Q: The target is urease subunit gamma 2 from Brucella abortus: MHLTPREFDKLVIHMLSDVALKRKNKGLKLNHPEAVAVLSAYVLDGAREGKTVEEVMDGARSVLKADDVMDGVPDLLPLIQVEAVFSDGSRLVSLHNPIT

The starting antibody Fv, numbered sequentially along each chain, is: VH: EVQLVESGGGLVQPGGSLRLSCAASGFIFSYITMNWVRQAPGKGLEWVGEIKPKSNSYTTHYAESVKGRFTISRDDSKNSLYLQMNSLKTEDTAVYYCARTPYYRLLGVRVSTGSDPWGQGTTVTVSS VL: DIVMTQTPLSLSVTPGQPASISCKSSQSLVDGSYGNYLNWVLQKPGQSPQRLIYEATNRDSGVPDRFSGSGSGTDFTLKISRVEAEDVGVYYCMQTRDPFTFGQGTKLEIK

This is the structural model for those sequences.
């Protein structure tokens, strides 16, 4: 099976997000790539579930708190932009300071 | 906080060589395309060249005016960017700045920086 | 390479009056769904450059709201609604699609 680069990136996002959430549930703090994967998977899943861009942006603020991540990770992620396919087409979701 | 500190400038004769350094902190240096930008006295900003991160095989690109004479390198373990300048000409006289590209991709996701300060620069003077 | 053309190259403005700077690129600065790869940078006398506006319209932290950026694609404008003495310097537009290129600069002076 050959995946396009985009399909491969999405697969890695979802797999890393699953691993990261298991670590978070054990009380481990997430590193930078883990935090990106968790937030990105939330956006991709929200789009797949039929949520609007606005609903996904608003909900993303509750996905990770500063205590869930290693020191300095929130400062590394002032703006994350995830392209996802919504019911009204491909849209760019911009998450400003998503970890508070 | 993000900081970029340039060093290694000085006075050099035409035909000489000089090596500039840029010390970076406050971000994951290894993810970021880094650039050299210069400003001749009384002139505007001019891009000199770039070096891509490891994920793009450290590929370099240069402005036509410096191609073949300047070499950009980086050491991700030291968070350092370098500019080796050979066969210097009087028109290379400038303040040299390092600058990062204000975004990167991780897992196909674009992460934009919120603050991209410039350093103080380092002055290179090429004259007889 | 993407050529950036600024107009005017020089402005002399009475304090409290508006100023407007135009920047045109030789190629579109939009990339798929991503916004415009256009920044506005100010270099005050004797200082290093500092970013004012990123992605054409977003003010950096600490930048007064009298500064605004607009435009998309190839045509961009920086406006200062009420020029103050501390606004003097050279304004550059800068495209951040690989590789970087800069406009010629617009020198703003107080009359």
């Amino acid at each position: 099976m050959h995946l396009t680069p985009r399909e491969f990136d999405k697969l890695v996002i979802h797999m890393l997000s699953d691993v990261a959430l298991k670590r978070k549930n054990k009380g481990l703090k997430l590193n930078h790539p883990e935090a990106v994967a968790v937030l990105s998977a939330y956006v991709l899943d929200g789009a797949r579930e039929g949520k609007t861009v606005e609903e996904v942006m608003d909900g993303a603020r509750s996905v990770l708190k500063a205590d869930d991540v290693m020191d300095g990770v929130p400062d590394l992620l002032p703006l994350i932009q995830v392209e996802a396919v919504f019911s009204d087409g491909s849209r760019l979701v911009s998450l400003h300071n998503p970890i508070t | 906080e993000v900081q970029l500190v340039e060093s290694g400038g000085g006075l050099v004769q035409p035909g000489g060589s000089l090596r500039l350094s840029c010390a970076a902190s406050g971000f994951i240096f290894s993810y970021i395309t880094m650039n050299w930008v210069r400003q001749a006295p009384g002139k505007g900003l001019e891009w000199v060249g770039e070096i891509k991160p490891k994920s793009n095989s450290y590929t370099t690109h240069y402005a036509e005016s410096v191609k073949g004479r300047f070499t950009i390198s980086r050491d991700d373990s030291k968070n350092s960017l370098y500019l080796q300048m050979n066969s210097l000409k009087t028109e290379d006289t400038a303040v040299y700045y390092c600058a990062r590209t204000p975004y990167y991709r991780l897992l196909g996701v674009r992460v934009s920086t919120g603050s991209d300060p410039w350093g103080q620069g380092t002055t290179v003077t090429v004259s007889s | 390479d993407i050529v950036m053309t600024q107009t005017p190259l020089s402005l002399s403005v009475t304090p409290g009056q508006p100023a407007s700077i135009s920047c045109k690129s030789s190629q579109s600065l939009v990339d798929g769904s991503y916004g415009n790869y256009l920044n506005w940078v100010l270099q005050k006398p004797g200082q290093s450059p500092q970013r004012l506006i990123y992605e054409a319209t977003n003010r950096d932290s600490g930048v007064p709201d009298r500064f605004s950026g607009s435009g998309s694609g190839t045509d961009f404008t920086l406006k200062i609604s009420r020029v103050e003495a501390e606004d003097v310097g050279v304004y550059y537009c800068m495209q951040t699609r690989d590789p970087f290129t800069f406009g010629q600069g617009t020198k703003l002076e107080i009359k």

A: All structures and effects on binding here are computed predictions, not measurements.

Q: What does heavy-chain T113L do in CDR-H3?

A: It scores slightly above the starting design and becomes the baseline. Leucine, like threonine, only grazes target P78. The gains are nearby: heavy-chain Y104 hydrogen bonds to the backbone of target L76, and heavy-chain L106 and L107 pack against target H32 and A37, respectively. Replacing the beta-branched threonine may let the loop settle differently.

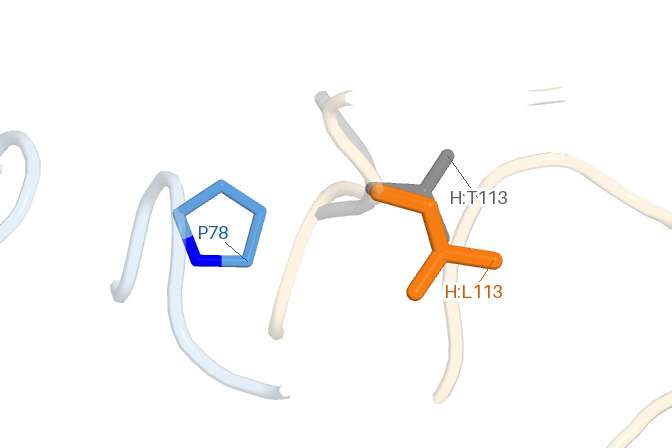
Heavy-chain T113L beside target P78, with the old side chain in gray, the new one in orange and the target's residues in blue. Each close-up shows one of several predicted models, with close polar atoms joined by dashes; a bond that most other predictions lack is treated as absent in the text.

Q: And light-chain N58L, in CDR-L2?

A: It is predicted to be tolerated, without a gain, so the baseline stays. Asparagine hydrogen bonds to target H96, whereas leucine only brushes H96 and L79. Light-chain E55 loses its hydrogen bond to target Q81. Packing is both lost and gained elsewhere, and new heavy-chain contacts with target L76 and I80 may offset the losses.

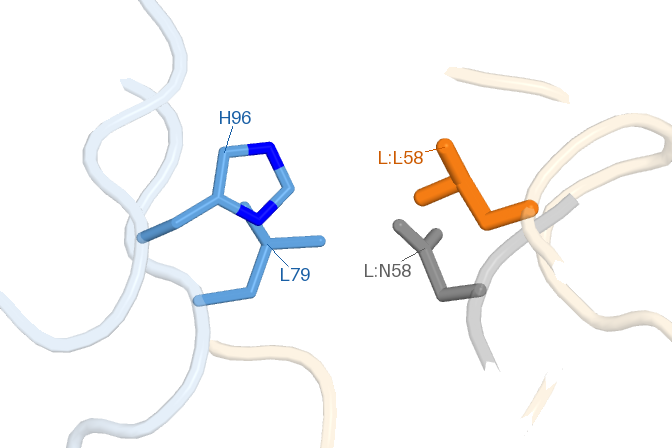
Light-chain N58L with target L79 and H96.

Q: How does heavy-chain Y104F, in CDR-H3, fare?

A: It comes out far behind in the prediction and is dropped. Tyrosine packs against target H32 and hydrogen bonds to both H32 and the backbone of target L76. Phenylalanine keeps the ring but lacks the hydroxyl, which suggests that this polar group helps anchor the loop. The variant cannot be placed reliably on the target, so its contacts are unknown.

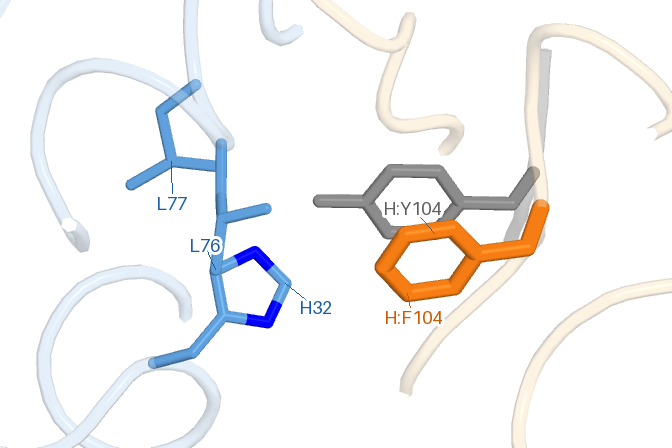
Heavy-chain Y104F with target H32, L76 and L77.

Q: What about light-chain S33N, in CDR-L1?

A: It scores about level with the baseline and is not kept. Serine hydrogen bonds to target E83 and rests against E83 and L92. Asparagine keeps the bond to E83, and its longer amide side chain also bonds to the side chain and backbone of target S90. The serine's packing disappears, as does that of heavy-chain V109 against target V36, so the trade seems even.

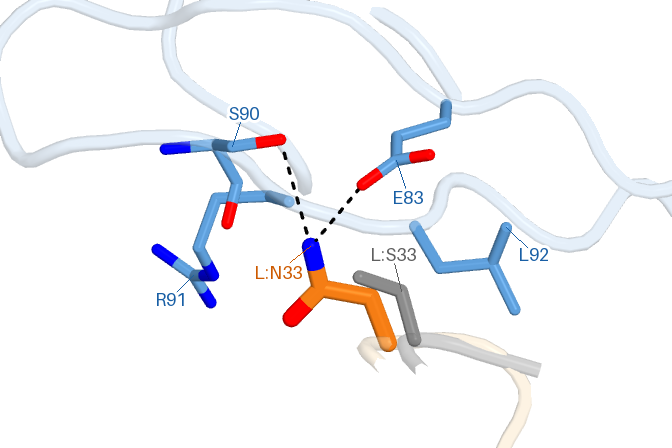
Light-chain S33N with target E83, S90, R91 and L92.

Q: What happens with light-chain D98N, in CDR-L3?

A: The mutation is predicted to be neutral, and the baseline stands. Neither residue keeps contact with the target, which may be why removing the charge matters little. Elsewhere, heavy-chain L107 exchanges one hydrophobic partner for another, target I13 for L16.

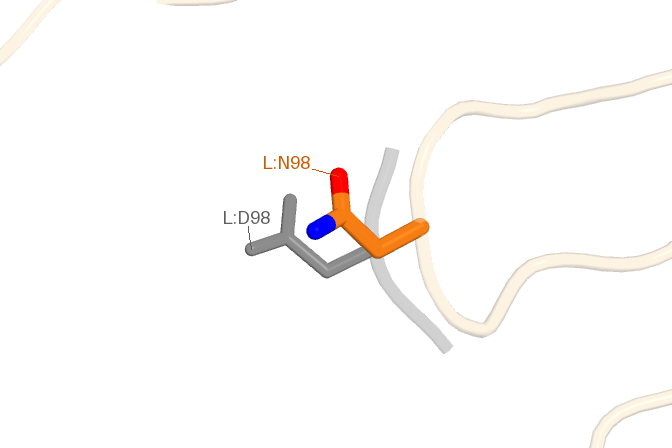
Light-chain D98N, with no target residue close enough to be drawn.

Q: Back in CDR-L2, what does light-chain N58I do?

A: It scores below the baseline and is set aside. Isoleucine packs against target H96 but cannot hydrogen bond to it as asparagine does. Light-chain S33 and E55 lose their bonds to target E83 and Q81, and light-chain Y34 comes off target L92. Since leucine is tolerated here, losing the H96 bond is unlikely to be the whole cause. Isoleucine may suffer because it brings none of leucine's compensating heavy-chain contacts.

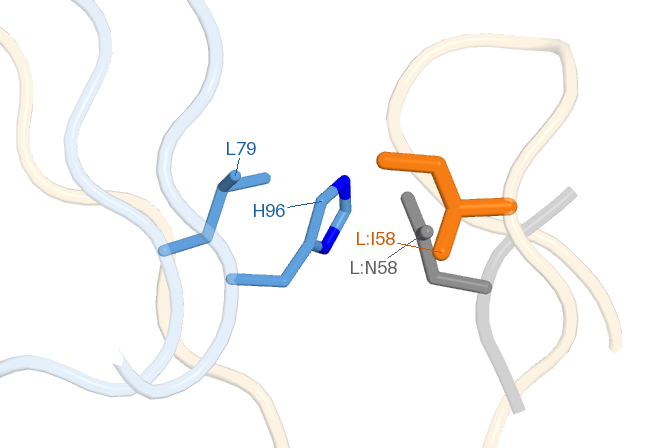
Light-chain N58I with target L79 and H96.

Q: And heavy-chain L106Q, in CDR-H3?

A: This variant comes out ahead in the prediction and is the new baseline. Leucine lies against target H32, P33 and V36, while glutamine makes no lasting contact. Heavy-chain I28 and Y31 now pack against target P33, and the backbone of heavy-chain L107 hydrogen bonds to target R6. Some packing against target A37 and V36 goes, along with the bond from heavy-chain Y104 to target L76. A polar residue that is comfortable in water may free this patch for CDR-H1.

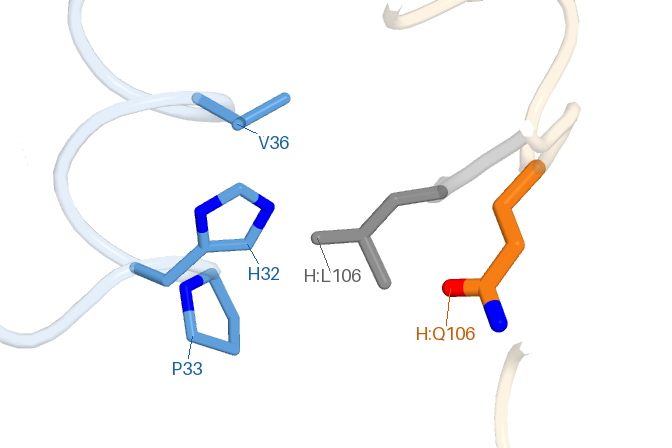
Heavy-chain L106Q with target H32, P33 and V36.

Q: How does heavy-chain Y104S compare?

A: It is predicted to be damaging, so tyrosine stays. The packing and hydrogen bond with target H32 vanish, and serine finds no stable partner. Heavy-chain I28 shifts from target H32 and P33 to G72, V73 and L76. Together with the phenylalanine variant, this suggests that the site needs both a hydroxyl and a ring to carry it within reach.

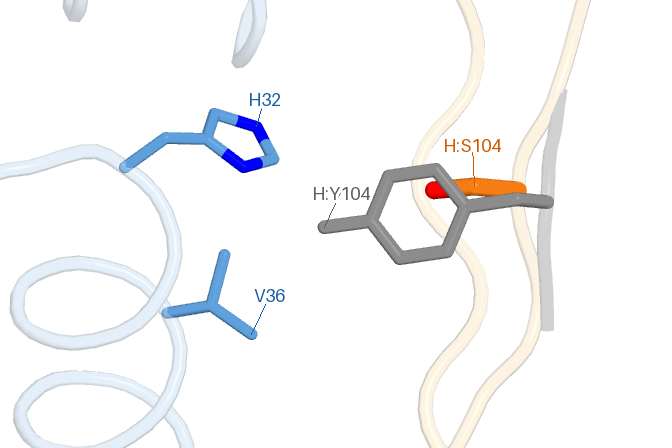
Heavy-chain Y104S with target H32 and V36.

Q: What about light-chain V30R, in CDR-L1?

A: It scores above the baseline and is carried forward. Neither valine nor arginine consistently touches the target, so there is no salt bridge to credit. A backbone hydrogen bond appears between heavy-chain G114 and target L76, but the contacts do not show how a mutation in the other chain produces it.

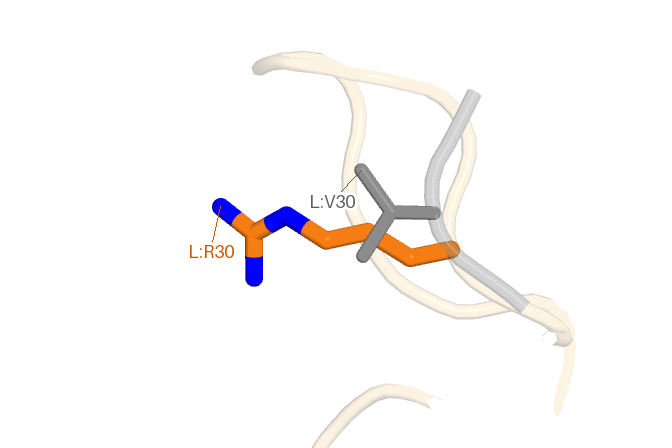
Light-chain V30R, with no target residue near enough to be shown.

Q: What does light-chain S33F do in the same loop?

A: It falls behind in the prediction and is discarded. Serine in this baseline packs against target L92, and so does phenylalanine. Packing against target I80 and L79 is gained elsewhere, while the bond between heavy-chain G114 and target L76 is lost. Given that asparagine is tolerated, this position may prefer a small polar residue to a bulky ring.

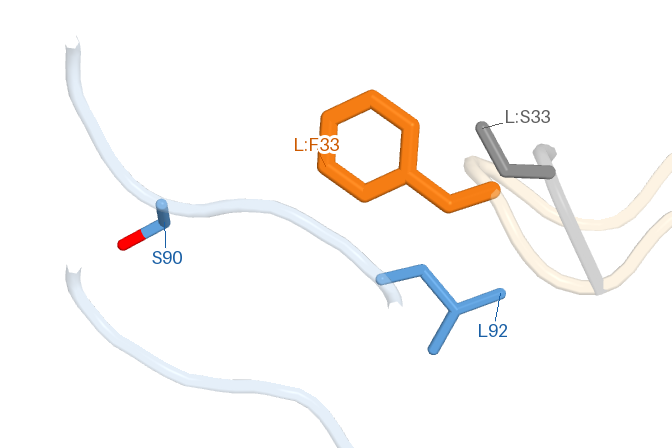
Light-chain S33F with target S90 and L92.

Q: And heavy-chain S112M, in CDR-H3?

A: Methionine is predicted to be tolerated but no better, leaving the baseline unchanged. Both residues pack against target L79 and pair with it backbone to backbone, a bond that needs no particular side chain. Heavy-chain R110 gains packing against target Q81, while light-chain Y54 leaves target P78 and heavy-chain G114 loses its bond to target L76.

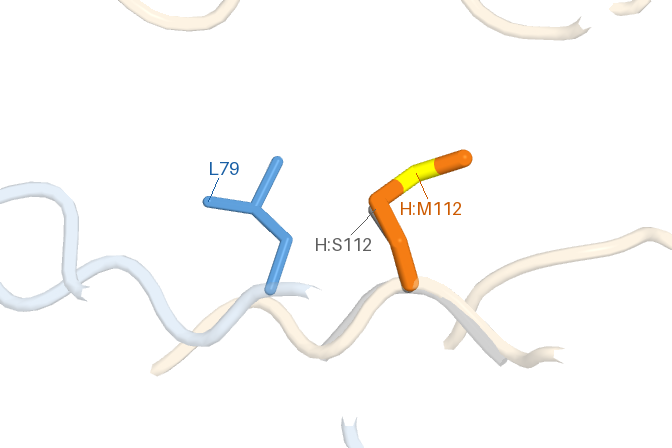
Heavy-chain S112M with target L79.

Q: How about heavy-chain S112L?

A: That variant scores below the baseline, and serine is retained. Leucine preserves the backbone bond and packing with target L79 and has the same losses as methionine, though its gain is heavy-chain Y31 against target H32. The contacts do not clearly explain the difference. Branched leucine may fit beside the target strand less easily than flexible methionine.

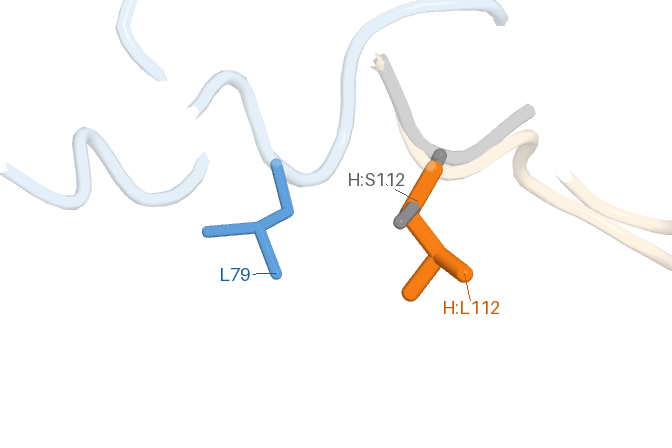
Heavy-chain S112L with target L79.

Q: What happens with light-chain Y34F, in CDR-L1?

A: It is predicted to be damaging and is not adopted. Like tyrosine, phenylalanine packs against target Q81 and L92 and hydrogen bonds to Q81 through its own backbone. The losses lie elsewhere, again heavy-chain G114 with target L76 and light-chain Y54 with target P78. The tolerated heavy-chain S112M shares those losses, so they are an incomplete explanation.

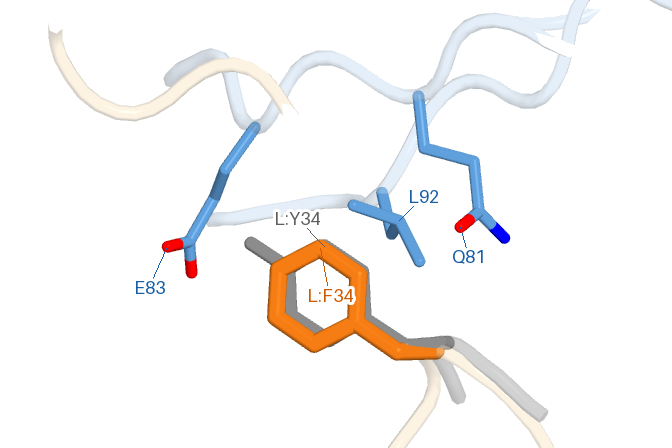
Light-chain Y34F with target Q81, E83 and L92.

Q: How does heavy-chain G26V, in CDR-H1, fare?

A: It is predicted to be advantageous and joins the baseline. Glycine skims target L76, valine has no persistent target contact, and the bond between heavy-chain G114 and target L76 is lost here too. The contacts do not account for the gain. Valine allows fewer backbone shapes than glycine and might steady the loop.

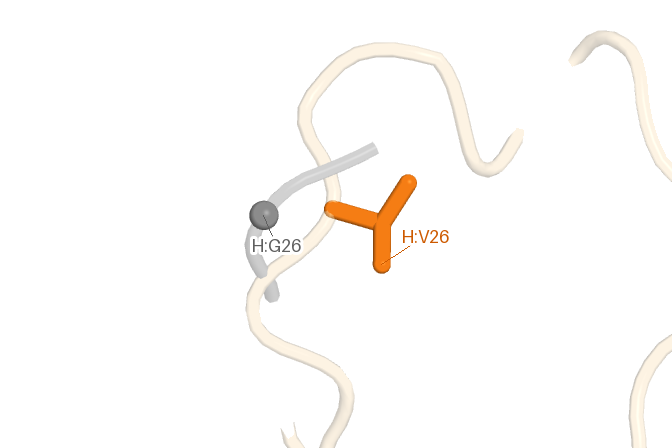
Heavy-chain G26V, with no target residue close enough to be drawn.

Q: What does light-chain Y34F do on this baseline?

A: It again comes out behind in the prediction, so tyrosine remains. The contacts with target Q81 and L92 are preserved, while heavy-chain E1 now sits near target D75, where like charges could repel. The repeated result suggests that the hydroxyl matters, although no direct contact shows why.

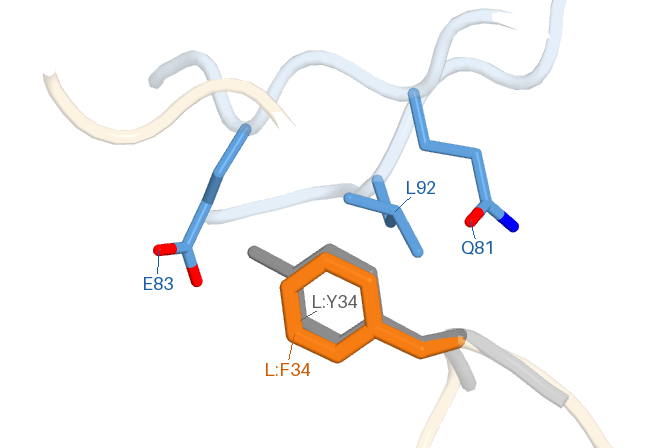
Light-chain Y34F with target Q81, E83 and L92.

Q: Which design is best overall?

A: The one combining heavy-chain G26V/L106Q/T113L with light-chain V30R. It scores far above the starting design, and its interface is predicted with confidence.

Its sequence is: VH: EVQLVESGGGLVQPGGSLRLSCAASVFIFSYITMNWVRQAPGKGLEWVGEIKPKSNSYTTHYAESVKGRFTISRDDSKNSLYLQMNSLKTEDTAVYYCARTPYYRQLGVRVSLGSDPWGQGTTVTVSS VL: DIVMTQTPLSLSVTPGQPASISCKSSQSLRDGSYGNYLNWVLQKPGQSPQRLIYEATNRDSGVPDRFSGSGSGTDFTLKISRVEAEDVGVYYCMQTRDPFTFGQGTKLEIK

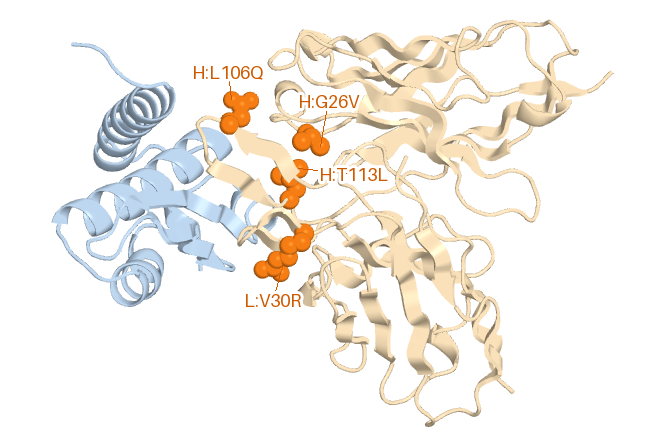
The whole final complex, with the target in pale blue, the binder in pale orange and the side chains that differ from the start as orange spheres.

Q: What does this target want from a binder?

A: The predictions favor a CDR-H3 that pairs with the target's strand, with heavy-chain R110 and S112 bonding backbone to backbone with target Q81 and L79. Heavy-chain G114 adds a backbone bond to target D75. Aliphatic side chains supply packing: heavy-chain L107 against the target helix at D9, V12 and I13, heavy-chain V109 against target I80 and V82, and heavy-chain V111 against target V36 and L77.

At target H32, they favor heavy-chain Y104, with both its ring and its hydroxyl, while heavy-chain F27, I28 and Y31 cover the H32 and P33 patch. Light-chain Y34 suits target Q81 and L92, with a small polar neighbor at position 33, and light-chain framework Y54 rests on target P78.

The predictions disfavor trimming heavy-chain Y104 or light-chain Y34, and also count against light-chain S33F, light-chain N58I and heavy-chain S112L. The mutations they favor all leave side chains with little or no target contact, which argues for preserving the anchors and varying the loop positions around them.